Designing a nanobody against a DtxR family transcriptional regulator

Target, a DtxR family regulator from a Clostridiales bacterium: MKIREAVENYLEKIYIEIHKKGKVRQADICSAMHYSRPTVSIMLRDLRDKGYIHIDEKGFLSLTEKGTEIAGRVFERHCIIAAVLMFWGVTEETAMEDACKIEHDISDESFESIRKYYQNIKKCNHTDKMQ

Starting binder, a nanobody of 123 residues: QVQLQESGGGLVQPGGSLRLSCAASGDFFIMYPVGWYRQAPGHQRELVAVKGITTPPQYTESVKGRFTISRDNARKMVYLQMNSLKPEDTAVYYCNADVVDLSGGPYRFGEYWGQGTQVTVSS

Predicted structure:
Amino acid sequence: MKIREAVENYLEKIYIEIHKKGKVRQADICSAMHYSRPTVSIMLRDLRDKGYIHIDEKGFLSLTEKGTEIAGRVFERHCIIAAVLMFWGVTEETAMEDACKIEHDISDESFESIRKYYQNIKKCNHTDKMQ
Amino acid sequence: QVQLQESGGGLVQPGGSLRLSCAASGDFFIMYPVGWYRQAPGHQRELVAVKGITTPPQYTESVKGRFTISRDNARKMVYLQMNSLKPEDTAVYYCNADVVDLSGGPYRFGEYWGQGTQVTVSS
Repeated sequence: MKIREAVENYLEKIYIEIHKKGKVRQADICSAMHYSRPTVSIMLRDLRDKGYIHIDEKGFLSLTEKGTEIAGRVFERHCIIAAVLMFWGVTEETAMEDACKIEHDISDESFESIRKYYQNIKKCNHTDKMQ
Repeated sequence: QVQLQESGGGLVQPGGSLRLSCAASGDFFIMYPVGWYRQAPGHQRELVAVKGITTPPQYTESVKGRFTISRDNARKMVYLQMNSLKPEDTAVYYCNADVVDLSGGPYRFGEYWGQGTQVTVSS
């Protein structure tokens, strides 16, 4: 069972949608994730009960400190993996989609190696490549 | 278009302090990662410090305990506080950031470098 992955996916999506739209409701998450209202409602209630999100009386979502830490970390990991894929020649759109898949399936050890690789290619190359 | 502009460099005596600033301009969602690199004449550019959104900053060994990277996302600013400066810290310092723009459809990435600010540590 991949409950941790589902939690992380929802929290990241909420994080992104709040930054895009400012005010976000369940319907926005349904649209963004292409999931049914009952499916999303069950997960959002679970996330609220576990202390990852708040849902106000008007139905607006926000992240708690605990939720923000998880969402921000997952987003950062996705961005680093995508940047490496783009350095290797993957298009931006494909890199973002594949980074999401890769992040969920690799260990922290593998991710740290990727992060160090990214830091190294930046320090060695950047003035000369002008990208 | 996004631009990064460094400021705060200058001439300082050994043991002194400087605070570098990097101002980001343009329409974008977030900078990640943000970092400072430096290049002395005849040397390759090297990482000095890097900071993610939520993760602790990382520093090259020679500056640990002396330099502090920080960021202010609301003002789109990145800072490098440099204390206990040594002649070996003399270099051009560059601000670097990856910028993510979520305002359009698919994610859009841009990597940006500032033009650099000179730091000179000499008596």

The site is almost entirely helical. It draws on target residues Tyr15 to Lys20, Glu69 to Met96 and Glu112 to Lys129, and mixes hydrophobic side chains with charged ones. All structures and changes in binding described here are computed, not measured.

Numbering runs sequentially along each chain and follows no antibody scheme. Target residues are labelled as such; all others belong to the binder, whose binding loops are CDR1, CDR2 and CDR3. Each step mutates the best design so far, beginning with the starting binder, which cannot be placed on the target with confidence.

Step 1. Problem: Should I expect Phe109Gly to boost binding? Solution: No, expect a decline. Glycine removes an aromatic ring from CDR3 and makes the backbone more flexible. Neither design has a reliable pose, so contacts cannot explain the loss.

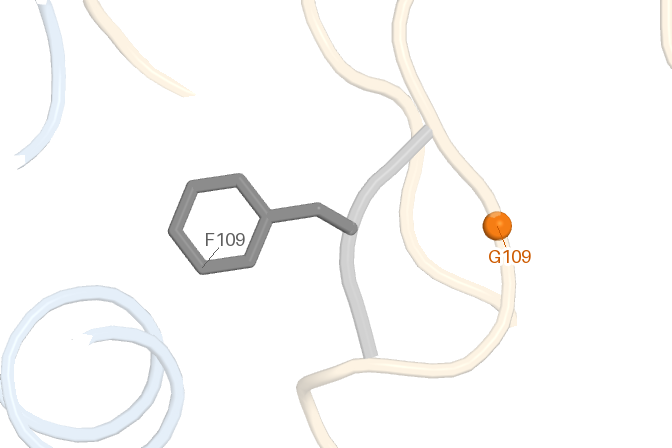
Phe109Gly, with the old binder laid onto the new pose, the old side chain gray and the new residue orange; target residues, blue in close-ups, are too distant to appear. Here and below, any dashes link polar atoms that lie close in one sampled model; some don't hold up in repeat predictions, and the text doesn't count them.

Step 2. Problem: What would you expect from Asn96Ser/Asp98Val? Solution: Expect weaker binding, most likely. The pair shortens a polar side chain in CDR3 and removes a negative charge. The pose remains uncertain, and neither mutation can be singled out.

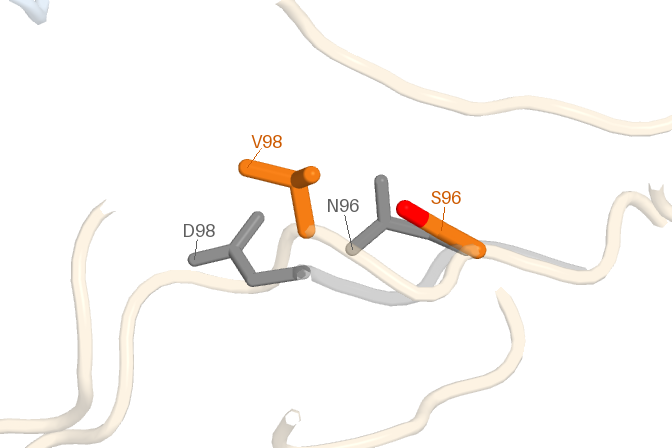
Asn96Ser/Asp98Val, with the old binder laid onto the new pose and no target residue near enough to draw.

Step 3. Problem: Is the Tyr32Arg variant an improvement over the best design so far? Solution: No, it is a predicted setback. A flexible, positive side chain replaces a CDR1 ring, but there are no trustworthy contacts to interpret.

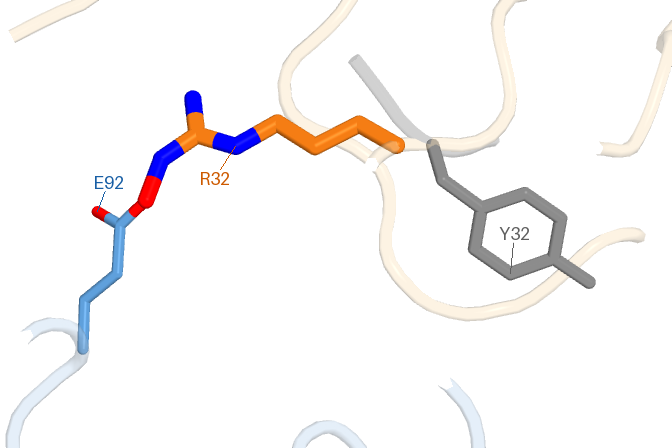
Tyr32Arg and target Glu92, with the old binder laid onto the new pose.

Step 4. Problem: Should I expect Asp98Pro/Leu102Ile to strengthen binding? Solution: No, expect it to weaken. As in step 2, Asp98 is lost, which hints that it is useful. However, both steps include another mutation, and neither yields a dependable pose.

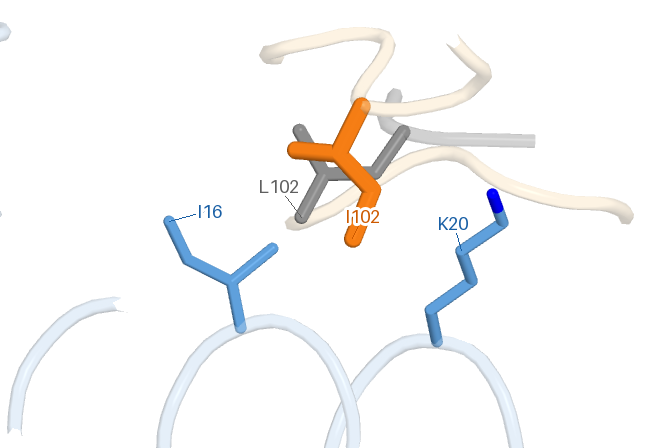
Leu102Ile with target Ile16 and Lys20.

Step 5. Problem: What would you expect if Ile30Met were applied to the binder? Solution: Expect roughly unchanged binding. One hydrophobic CDR1 side chain replaces another, and the placement stays unresolved. The starting binder remains the best design so far.

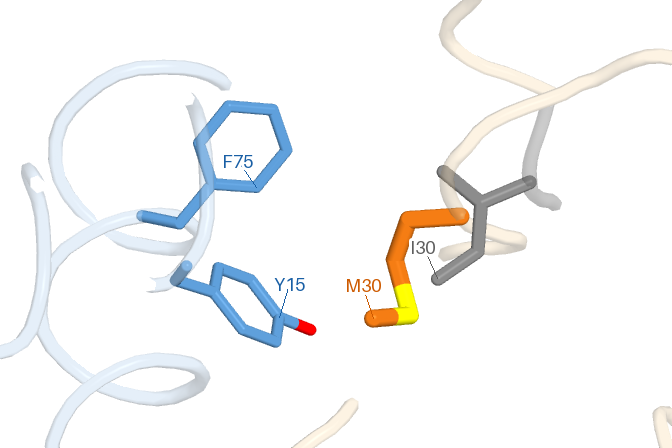
Ile30Met with target Tyr15 and Phe75.

Step 6. Problem: Does Phe28Ser/Thr55Ser improve on the best design so far? Solution: Yes, a large improvement is predicted. A confident pose now emerges. In CDR1, Ser28 hydrogen-bonds to the backbone of target Lys20. In CDR2, Ser55 bonds to target Glu76 through both its backbone and its hydroxyl. Small polar side chains may fit these partners better than the bulkier originals, though the credit cannot be divided between them. Both mutations are carried forward.

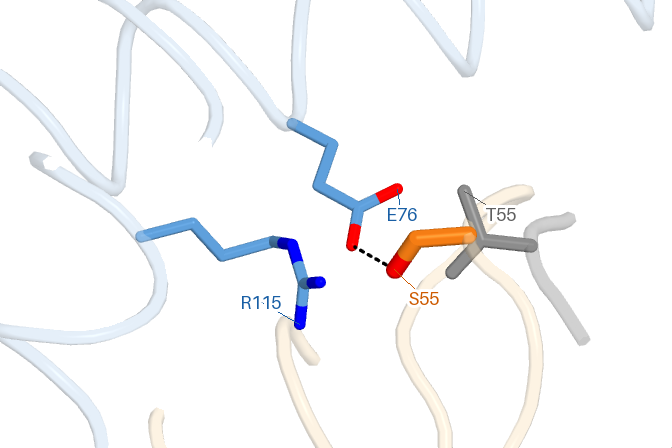
Thr55Ser with target Glu76 and Arg115.

Step 7. Problem: Should I expect Pro33Tyr to boost binding? Solution: Yes, a large boost is predicted. Pro33 in CDR1 only grazes target Tyr118 and Lys122, whereas tyrosine rests against target Tyr118. In addition, Tyr32 gains a hydrogen bond to target Tyr118, and Glu111 gains a salt bridge with target Lys122. The larger side chain probably fills space that proline leaves open, and may help its neighbours settle. Pro33Tyr is kept.

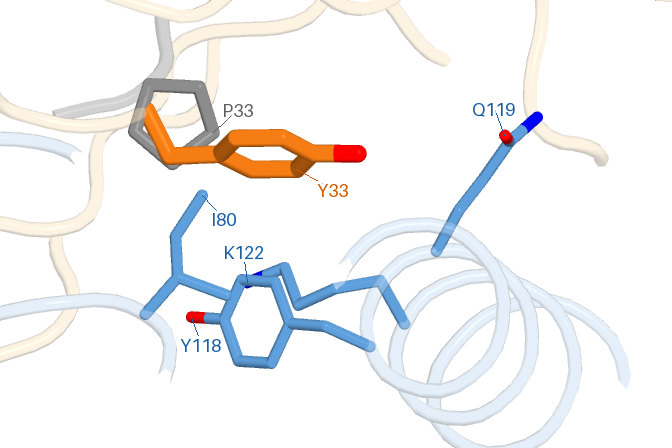
Pro33Tyr with target Ile80, Tyr118, Gln119 and Lys122.

Step 8. Problem: What would you expect from Tyr33Phe/Phe109Leu? Solution: Expect about the same binding. Phe33 still meets target Tyr118 and adds target Gln119 and Lys122. Leu109 trades packing against target Cys79 and Glu92 for target Ala83, while staying against target Ala82, Met86 and Met96. Tyr32 loses its hydrogen bond. Hydrophobic substitutes seem acceptable, at least together, but the pair is not adopted.

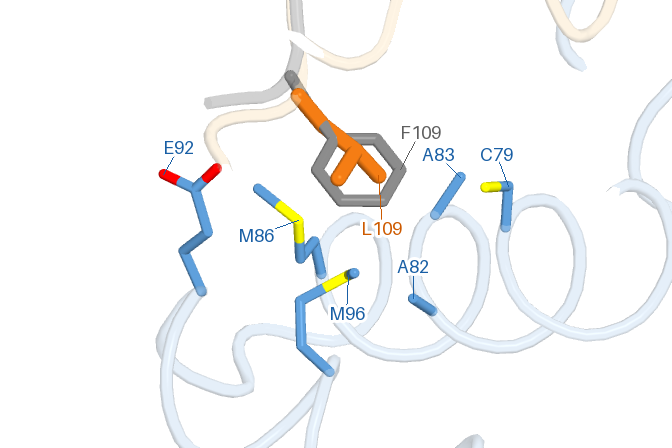
Phe109Leu with target Cys79, Ala82, Ala83, Met86, Glu92 and Met96.

Step 9. Problem: Is the Phe109Tyr variant an improvement over the best design so far? Solution: No, it is predicted to be on par. Tyrosine covers the same patch as phenylalanine and keeps the bond from its backbone to target Glu92. The added hydroxyl makes no new bond, and Tyr32 again loses its link to target Tyr118. Phe109 stays.

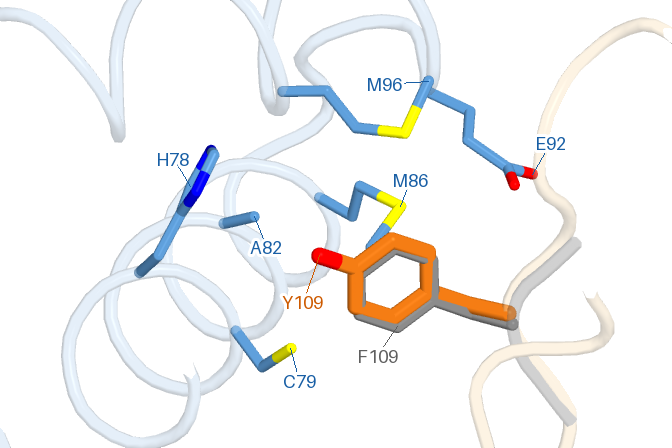
Phe109Tyr with target Cys79, Ala82, Met86, Glu92 and Met96.

Step 10. Problem: Should I expect Val50Thr/Phe109Leu to strengthen binding? Solution: No, expect no real change. Val50 in CDR2 leans on target Gln119, and the similarly shaped threonine hydrogen-bonds to it instead. Leu109 keeps its backbone bond but packs only against target Ala83 and Met96, and the Tyr32 bond disappears. Gains and losses may cancel; neither mutation is retained.

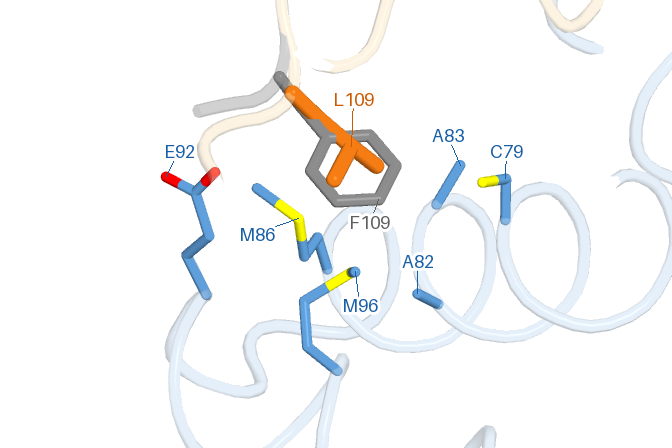
Phe109Leu with target residues including Ala83, Glu92 and Met96.

Step 11. Problem: What would you expect if Tyr33Phe/Gly105Arg were applied? Solution: Expect roughly unchanged binding. Phe33 keeps the contact with target Tyr118 and adds target Lys122, again suggesting that the hydroxyl is dispensable. Gly105 in CDR3 brushes target Lys20, while arginine there finds no lasting partner. A new salt bridge between Arg108 and target Glu92 brings no net benefit, and the variant is set aside.

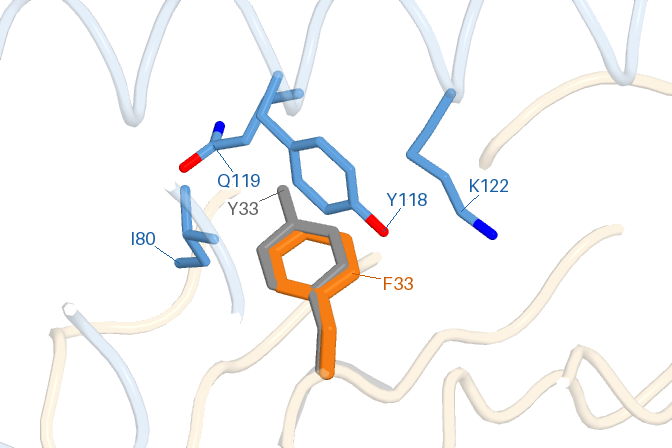
Tyr33Phe with target Ile80, Tyr118, Gln119 and Lys122.

Step 12. Problem: Does Tyr33Met/Tyr107Leu improve on the best design so far? Solution: No, predicted binding is comparable. Met33 reaches target Ile80 as well as target Tyr118, so a ring may not be essential here. Position 107 in CDR3 moves from target Ile16 to target Met96. Framework Gln44 gains a hydrogen bond to the backbone of target Thr127, while Tyr32 loses its own. Neither mutation is kept.

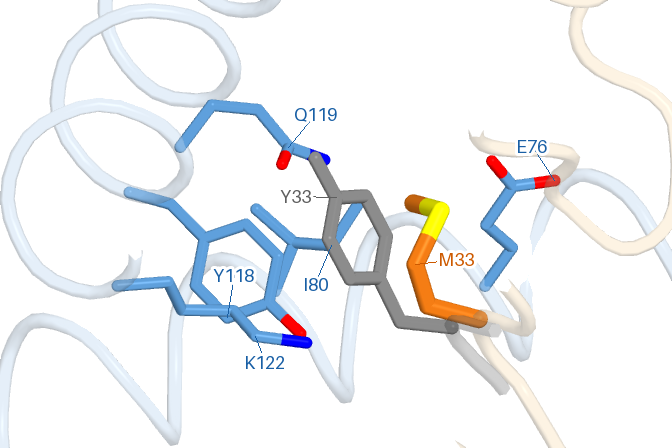
Tyr33Met with target residues including Ile80 and Tyr118.

Step 13. Problem: Should I expect Tyr33Arg to boost binding? Solution: No, expect a steep decline. Tyr33 sits against target Tyr118, but with arginine the binder can no longer be placed reliably. A plausible reason is that a charge is costly to bury where tyrosine, phenylalanine and methionine all fit. Tyr33 stays.

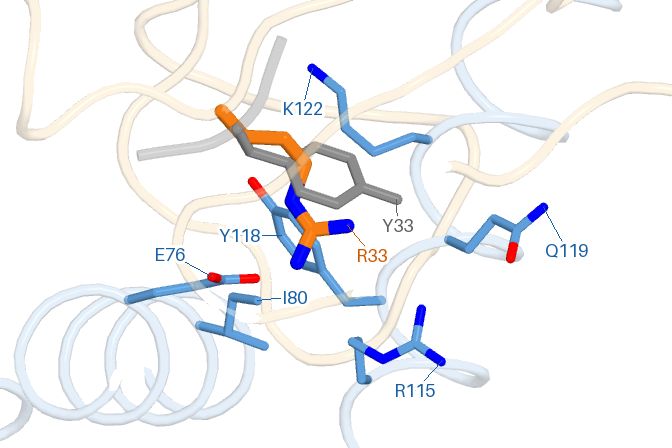
Tyr33Arg laid onto the earlier design's pose, with target residues including Ile80, Arg115, Tyr118 and Lys122.

Step 14. Problem: What would you expect from Asp98Trp? Solution: Expect weaker binding, most likely. Asp98 hydrogen-bonds to target Tyr118 and forms a salt bridge with target Lys122; tryptophan keeps only the packing against that lysine. Asn96 also loses its bond to the lysine, Leu47 its contact with target Lys123, and Phe109 its packing against target Glu92. Bulk appears to be a poor substitute for a well-placed negative charge, and Asp98 stays.

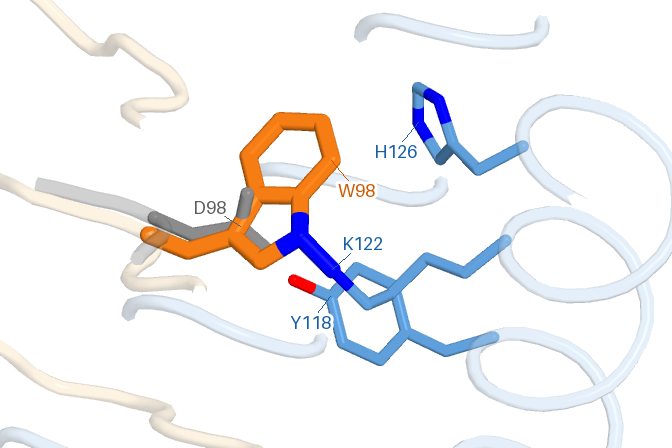
Asp98Trp with target Tyr118, Lys122 and His126.

Step 15. Problem: Is the Tyr33Asp variant an improvement over the best design so far? Solution: No, it is predicted to be far worse. Aspartate gives up the packing against target Tyr118 and makes no stable contact. The pose shifts, breaking the Tyr32 hydrogen bond and parting Leu47 from target Lys123 and Thr54 from target Gly72. Together with step 13, this suggests that position 33 needs uncharged bulk. The mutation is discarded.

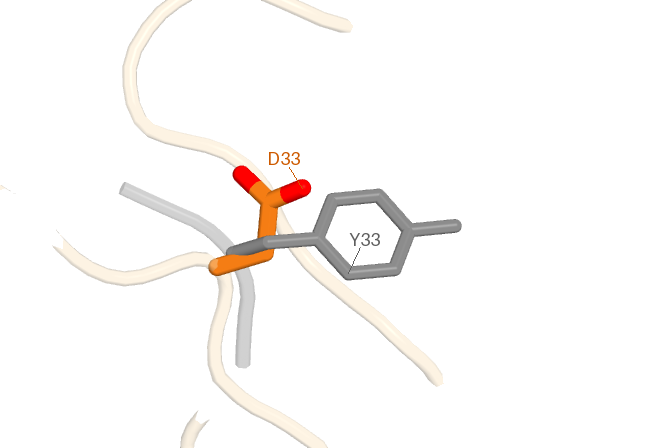
Tyr33Asp, with the old binder laid onto the new pose and no target residue near enough to draw.

Step 16. Problem: Should I expect Tyr107Asp to strengthen binding? Solution: No, expect little change. Packing against target Ile16 gives way to a salt bridge with target Lys20, and the Tyr32 bond is lost. With both hydrophobic and charged partners in reach, position 107 seems to accept varied chemistry. Tyr107 stays.

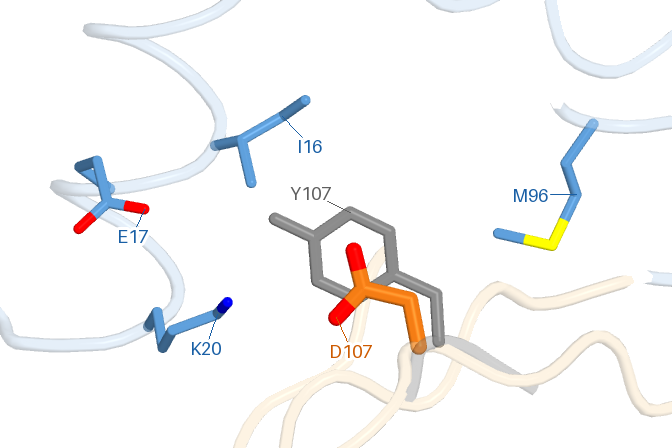
Tyr107Asp with target Ile16, Glu17, Lys20 and Met96.

Step 17. Problem: What would you expect if Phe29Leu/Gly52Tyr were applied? Solution: Expect about the same binding. Position 29 only skims target His19 either way. Gly52 in CDR2 hardly reaches target Glu76, whereas tyrosine lies against target Glu76, Ile80, Arg115 and Tyr118 and hydrogen-bonds to target Arg115 and Gln119. Tyr32 swaps its bond to target Tyr118 for packing. The contacts do not explain why this richer interface fares no better. The pair is not adopted.

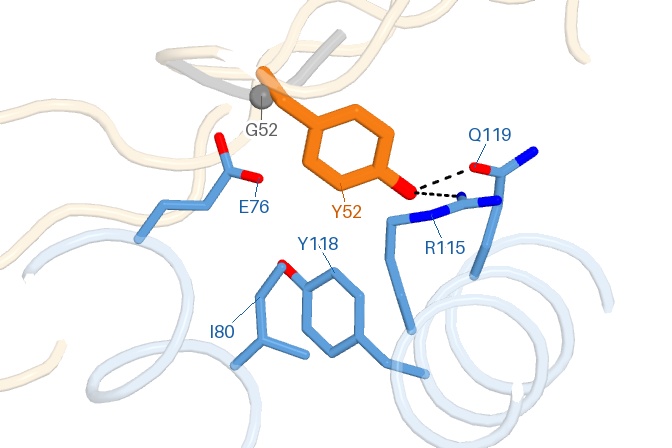
Gly52Tyr with target Glu76, Ile80, Arg115, Tyr118 and Gln119.

Step 18. Problem: Does Tyr32Asp improve on the best design so far? Solution: No, it is a predicted setback. Tyr32 covers target Cys79 and Ile80 and bonds to target Tyr118. Aspartate keeps only the cysteine from that set and brings its negative charge against target Glu76, although Ile30 gains contact with target Ile16. Repulsion may contribute, but arginine also fares worse in step 3, so loss of the ring could be the shared cause. Tyr32 stays.

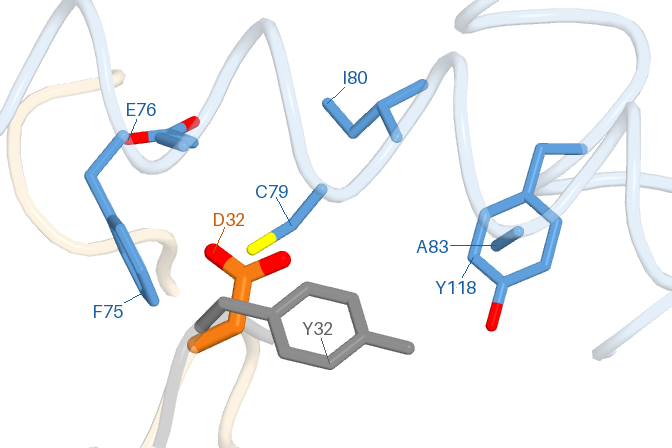
Tyr32Asp with target residues including Glu76, Cys79, Ile80 and Tyr118.

The best design overall is Phe28Ser/Pro33Tyr/Thr55Ser, reached in step 7. It has a confidently modelled interface and far better predicted binding than the starting binder.

Its sequence: QVQLQESGGGLVQPGGSLRLSCAASGDSFIMYYVGWYRQAPGHQRELVAVKGITSPPQYTESVKGRFTISRDNARKMVYLQMNSLKPEDTAVYYCNADVVDLSGGPYRFGEYWGQGTQVTVSS

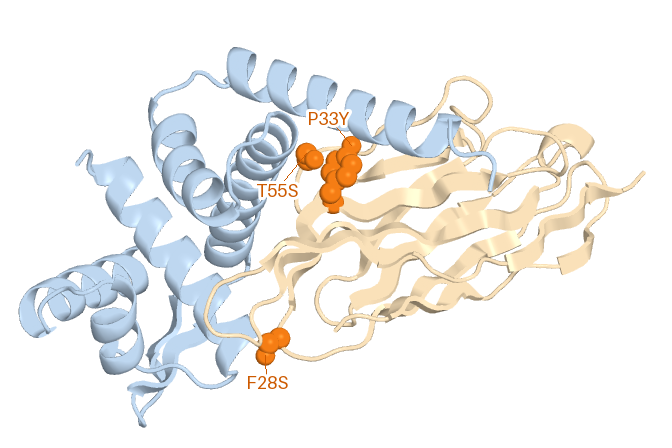
The whole final complex, with the target pale blue, the binder pale orange and the side chains of Phe28Ser/Pro33Tyr/Thr55Ser as orange spheres.

What does this target want from a binder? The predictions favor large, uncharged side chains at three positions: Tyr32 against target Cys79 and Ile80, Tyr33 against target Tyr118, and Phe109 on the patch around target Ala82, Met86 and Met96. Tyrosine serves equally well at 109. In paired mutations, so does leucine, as do phenylalanine and methionine at 33. Ile30, Ile53 and Val100 add packing against target Phe75.

Around these, the predictions favor matched polar groups. Asp98 and Glu111 offer negative charges to target Lys122, while residues 53 to 55 surround target Glu76 with hydrogen bonds. Small hydroxyl side chains are favored at 28 and 55, though the evidence covers the serines only as a pair.

The predictions argue against charge at 32 or 33, glycine at 109 and replacing Asp98. They are more permissive at 107, and the Tyr32 hydrogen bond repeatedly disappears without a net penalty. Extra contacts, such as those of Tyr52, do not necessarily raise predicted affinity.